Researcher: The site on this DUF4253 domain-containing protein from Saccharibacillus mixes acidic side chains with arginines and aromatic rings. How does a nanobody fit a surface with both charges and greasy patches so close together?

The target is: MLDEQVPASASRGTETSAALPDRAWIERNEEEALLLLDLPEKQAWTAPLVVPMGGYNECPQPLDQAVMFRDWQRRFGAVPAAVTEDSWLLRVKQRPETDEEALDLAKEHFIFCQYVLESFQTIGQYAAYLKTAGTWEFWWD

The starting nanobody is: QVQLVESGGGLVQAGGSLRLSCAASGFTISTAVMAWYRQAPGKEREWVAAIRPRRGYTKYADSVKGRFTISRDNAKNTVYLQMNSLKPEDTAVYYCYVLGKGRYWGQGTQVTVSA

Computed backbone of the complex, before any changes:
Amino acid sequence: MLDEQVPASASRGTETSAALPDRAWIERNEEEALLLLDLPEKQAWTAPLVVPMGGYNECPQPLDQAVMFRDWQRRFGAVPAAVTEDSWLLRVKQRPETDEEALDLAKEHFIFCQYVLESFQTIGQYAAYLKTAGTWEFWWD
Amino acid sequence: QVQLVESGGGLVQAGGSLRLSCAASGFTISTAVMAWYRQAPGKEREWVAAIRPRRGYTKYADSVKGRFTISRDNAKNTVYLQMNSLKPEDTAVYYCYVLGKGRYWGQGTQVTVSA
């Protein structure tokens, strides 16, 4: 159900932090998470090539992950903050400012990882969330 | 063919409890994201809770966190929503939802919480 109307607000029920992984994410992944605290910022987008994960189900190959991370770092200052065997957590410096920009980003996220809609009925709701989100979570089974 | 059948709805007084069930067929629930949504009269459908495949990590909307618990019984291929400390604001049709190789909805079950 890909309703593209962007509501005034939407929430995942957790957070809007632009900092390191929040407490809820850490508690969910504490036994399996690797925090990327020392990765040089200009080369942060290369993390999938250094700590590769994926290659099963709908998870993109590491090279495709890096291409997307490079583009998102350029556009939003998005940098990897943590990785597990099946997930990425990115910290974001800049957010889409308009509904159109947010919707475009939401579509890019959905193509990259369909599970971004885990707690959103529509892509428009996810887009509204992205206008205030400080972190992006991607995961595959 | 994927099918989701909800049950367990009804009328309950504020402060009471209900347990909803979602019997699934046509797929194995431990391989998909299972979720509950709800829709109150005149409002948009909203996400309530989810349980992830395999390890079963759970996640809740802020409005229900601490009061509702999503769980599953893989042997019965059934997902549950235990709803405690119910409020009139919880009155809605509750839908079971699966996000897996496809996205499917149940028919819904009515929950009415009286003051």

Modeller: The structures and binding effects I describe all come from computation, not measurement. Numbering is sequential along each chain, not an antibody scheme.

Researcher: Take binder edits R52I, G100S and R103T. In CDR2, R52 forms salt bridges with target E118 and E137 and rests on W139. In CDR3, G100 grazes target Q114 and Y115, and R103 grazes target M1 and L2. Is the result a worse binder than the start?

Modeller: Yes, it is predicted to bind far worse, and no reliable pose emerges. Losing the salt bridges is a plausible cause, but this trial cannot separate the edits.

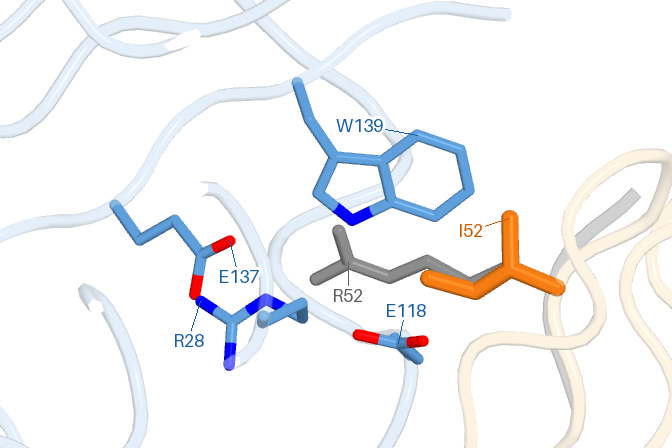
R52I is overlaid on the earlier pose, with the old side chain gray, the new one orange and target R28, E118, E137 and W139 blue. Dashes in these pictures mark polar contacts in a single prediction; some don't hold up in repeat predictions, and the text doesn't count them.

Researcher: How do A50L, Y97R and R103Q change affinity? A50 in CDR2 just reaches target E118, Y97 in CDR3 has no steady contact, and R103 skims the target's N-terminus.

Modeller: They probably raise it greatly, making this the best design so far. L50 lies against target E118 and S119, R97 hydrogen-bonds to the backbone of target L117 and F120, and Q103 rests on target M1. Binder Y37 also gains contacts. Both fuller packing and the new hydrogen bonds may contribute.

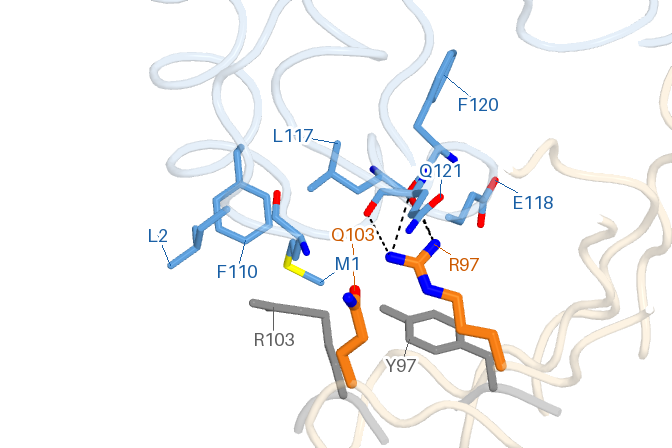
Y97R and R103Q are shown with target M1, L117, E118 and F120.

Researcher: Say whether R54Y, R55E and G100R hurt or help. In CDR2, R54 pairs with target D141, and R55 with target E32, E85 and D86. G100 brushes target Y115.

Modeller: They are predicted to hurt badly, leaving no dependable pose. Glutamate facing an acidic cluster would be repelled, though the other edits may share the blame.

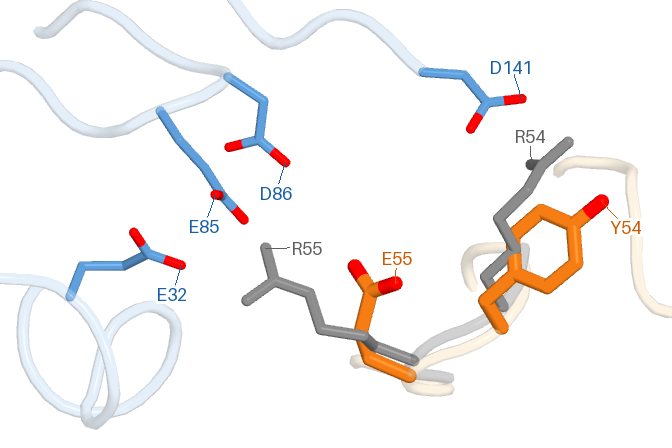
R55E and R54Y are overlaid on the earlier pose beside target E32, E85, D86 and D141.

Researcher: Y57 in CDR2 lies against target R28 and hydrogen-bonds to it. Is the binder worse after Y57Q than the best design so far?

Modeller: No, it is predicted to bind better, and the edit is kept. Q57 hydrogen-bonds to target N29, while binder K59 now leans on target R28. A slimmer, neutral polar group may suit this helix better.

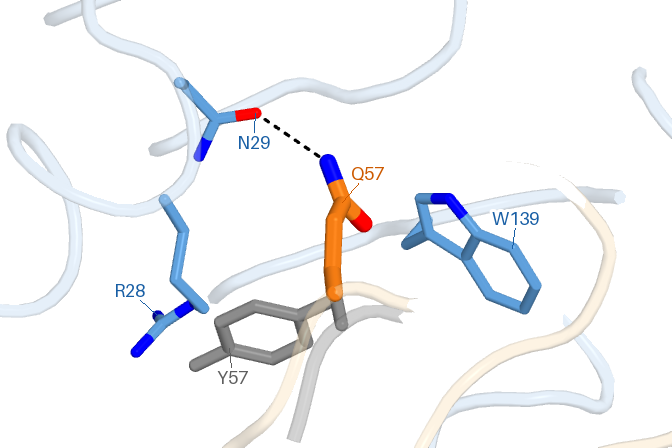
Y57Q is shown with target R28, N29 and W139.

Researcher: How does Q57R, replacing that partner of target N29, change affinity?

Modeller: It probably lowers it sharply. R57 finds no lasting contact, and binder K59 stops leaning on target R28. Another positive charge near that arginine may be unwelcome.

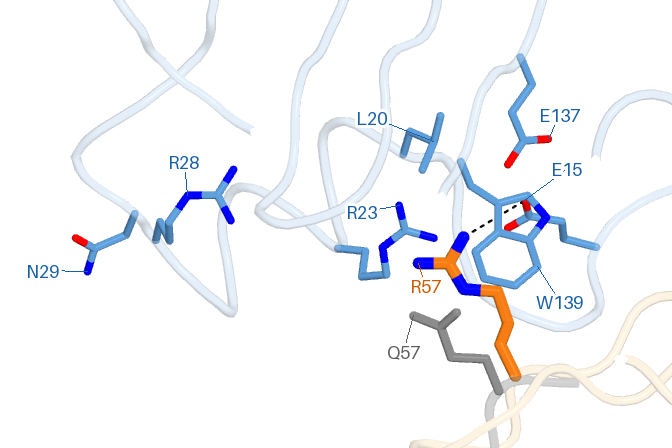
Q57R is shown with target R23, R28, N29 and E137.

Researcher: Do T31E, R52Y and R97G hurt or help? T31 in CDR1 grazes target D141, R52 bridges target E118 and E137, and R97 bonds to the target backbone.

Modeller: They hurt greatly in the prediction, with no credible pose. Removing two well-connected arginines is the likely cause, but their effects are not isolated here.

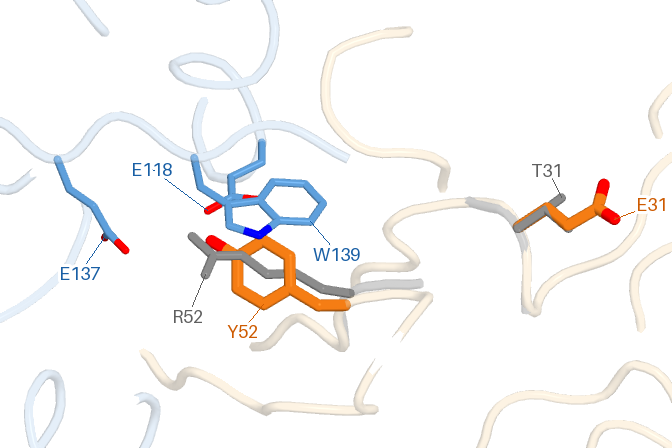
R52Y and T31E are overlaid on the earlier pose beside target E118, E137 and W139.

Researcher: In CDR2, P53 sits against target W139 and D141, R54 pairs with that aspartate, and Q57 bonds to target N29. Is the binder worse after P53L, R54K and Q57Y?

Modeller: Yes, it is expected to bind far worse. L53 has no steady contact, K54 only skims the nearby acids, and Y57 returns to target R28. Binder K59 also loses its salt bridge to target E137. Tyrosine has already fared worse than glutamate at 57, and the other losses probably add to that.

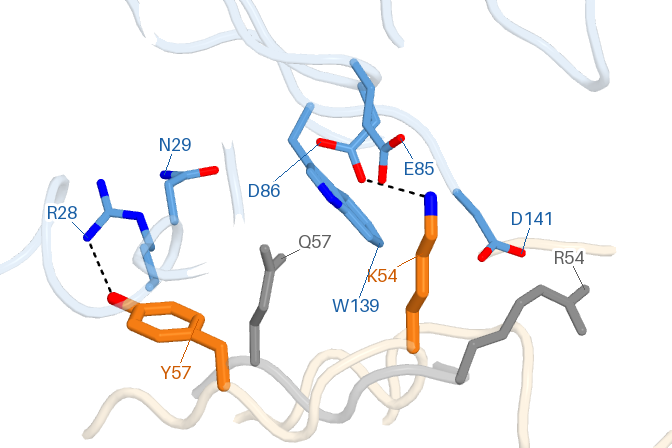
Q57Y and R54K are shown with target R28, N29, E85, D86 and D141.

Researcher: R55 forms salt bridges with target E32, E85 and D86. How does R55K change affinity?

Modeller: It probably raises it, and K55 joins the best design so far. Lysine keeps the same bridges, so these do not explain the gain. Small adjustments elsewhere might: binder W47 and A61 settle against target G13, and R97 adds a bond to the backbone of target E118, although contacts with target R12 and T14 are lost.

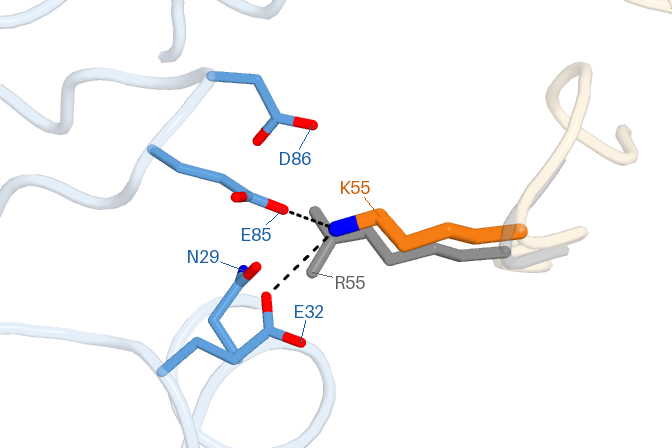
R55K is shown with target N29, E32, E85 and D86.

Researcher: V33 in CDR1 nestles against target Y115 and W139. Say whether V33S hurts or helps.

Modeller: It hurts predicted binding. Serine scarcely reaches those rings, and binder L50 loses its packing with target S119. A small polar group is probably a poor substitute for valine against aromatic surfaces.

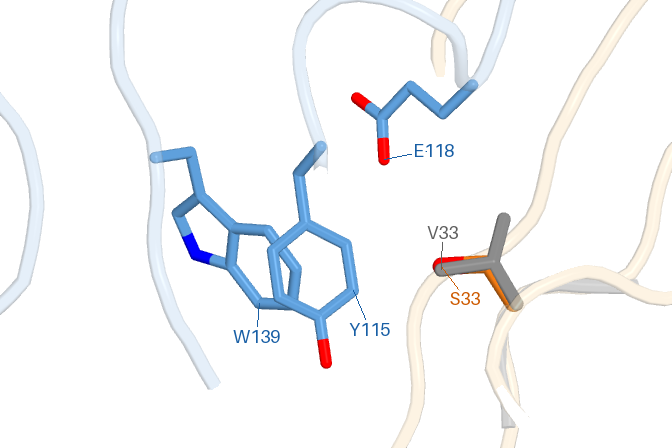
V33S is shown with target Y115, E118 and W139.

Researcher: I29, also in CDR1, has no steady target contact. Is the binder worse after I29V?

Modeller: No, it is predicted to bind about the same. Valine makes no steady contact either, which probably explains the indifference. I29 stays.

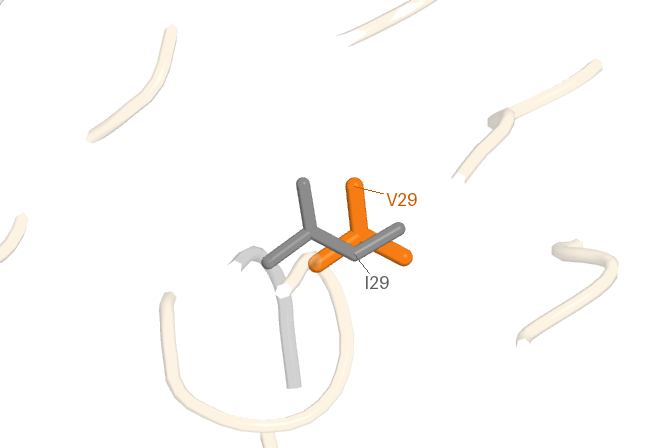
I29V is shown with no target residue close enough to draw.

Researcher: How does R54V change affinity, given the salt bridge from R54 to target D141?

Modeller: It probably lowers it greatly, and the binder cannot be placed reliably. Valine has neither the charge nor the reach for that bridge, which suggests the pairing matters.

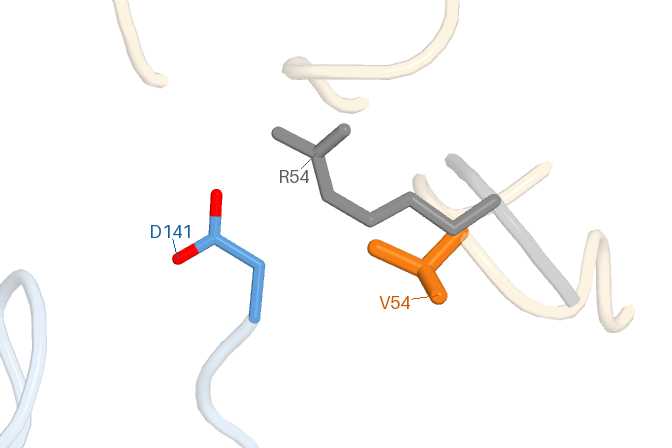
R54V is shown with target D141.

Researcher: R97 hydrogen-bonds to the backbone of target L117, E118 and F120. Does R97Y hurt or help?

Modeller: It is predicted to hurt severely. Tyrosine holds no steady contact, whereas arginine can presumably donate to several backbone carbonyls at once. This isolated reversal supports a substantial role for Y97R in the earlier combined gain.

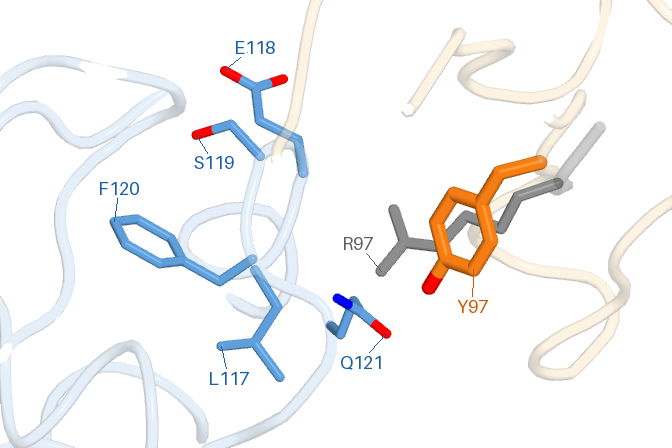
R97Y is shown with target residues L117 through Q121.

Researcher: K55 pairs with target E32, E85 and D86. Is the binder worse after K55H?

Modeller: Yes, its modelled binding is far worse. H55 makes only a hydrogen bond to target E85, the pose shifts, and binder Q57 loses its bond to target N29. Histidine is shorter and mostly neutral, so it probably cannot satisfy the cluster as lysine or arginine can.

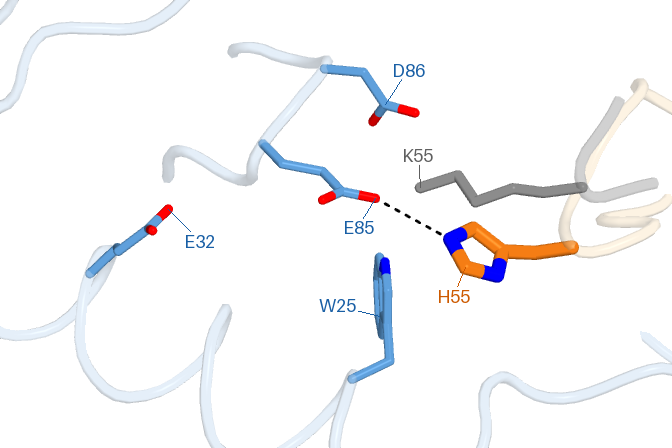
K55H is shown with target W25, E32, E85 and D86.

Researcher: Q103 rests on target M1. How does Q103R change affinity?

Modeller: It probably lowers it. R103 only brushes target F110, L117 and Q121, while binder R97 loses its bonds to target L117 and E118. A second arginine nearby may disturb R97.

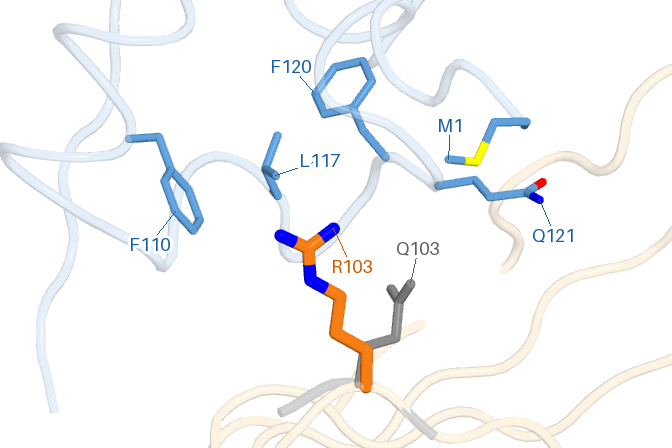
Q103R is shown with target M1, F110, L117 and Q121.

Researcher: R52 bridges target E118 and E137 and lies on W139, close to the like charge of target R28. Say whether R52K hurts or helps.

Modeller: It is predicted to hurt greatly, with no trustworthy pose. Charge alone seems insufficient. Arginine's broad, flat tip may be needed to span both acids while resting on the ring.

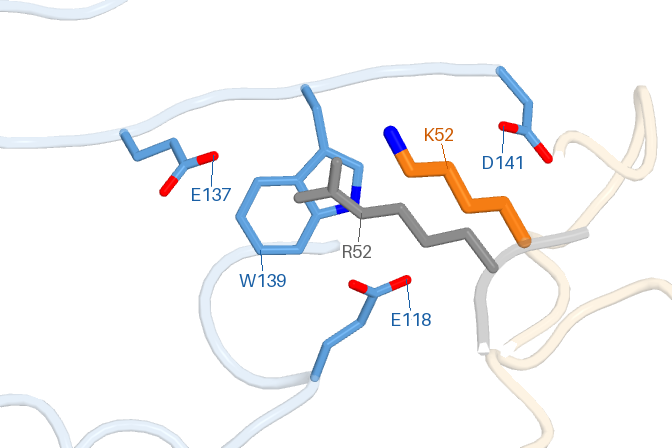
R52K is shown with target E118, E137, W139 and D141.

Researcher: Which design comes out best overall?

Modeller: The one carrying A50L, R55K, Y57Q, Y97R and R103Q. It is predicted to bind far better than the start, with a confidently modelled interface.

Its sequence is: QVQLVESGGGLVQAGGSLRLSCAASGFTISTAVMAWYRQAPGKEREWVALIRPRKGQTKYADSVKGRFTISRDNAKNTVYLQMNSLKPEDTAVYYCRVLGKGQYWGQGTQVTVSA

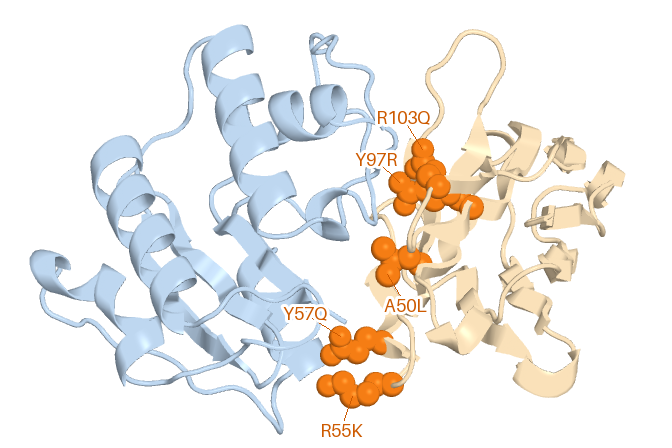
The final complex shows the target in pale blue, the binder in pale orange and the changed side chains as orange spheres.

Researcher: What does this target want from a binder?

Modeller: The predictions favor particular positive side chains in CDR2: arginine at 52 for target E118 and E137, arginine at 54 for target D141, and lysine ahead of arginine at 55 for target E32, E85 and D86. In CDR3, they favor arginine at 97 to hold the target backbone.

Around these, they prefer neutral glutamine at 57 and 103 and nonpolar valine at 33 against the aromatic rings. Binder L50 and P53 supply packing, as do framework Y37, R45, W47 and W105, though none is tested alone.

They argue against removing those positive charges, putting arginine at 57 or 103, or shrinking 33 to serine. They also argue against treating lysine and arginine as interchangeable, since the same swap is predicted to help at 55 and hurt badly at 52.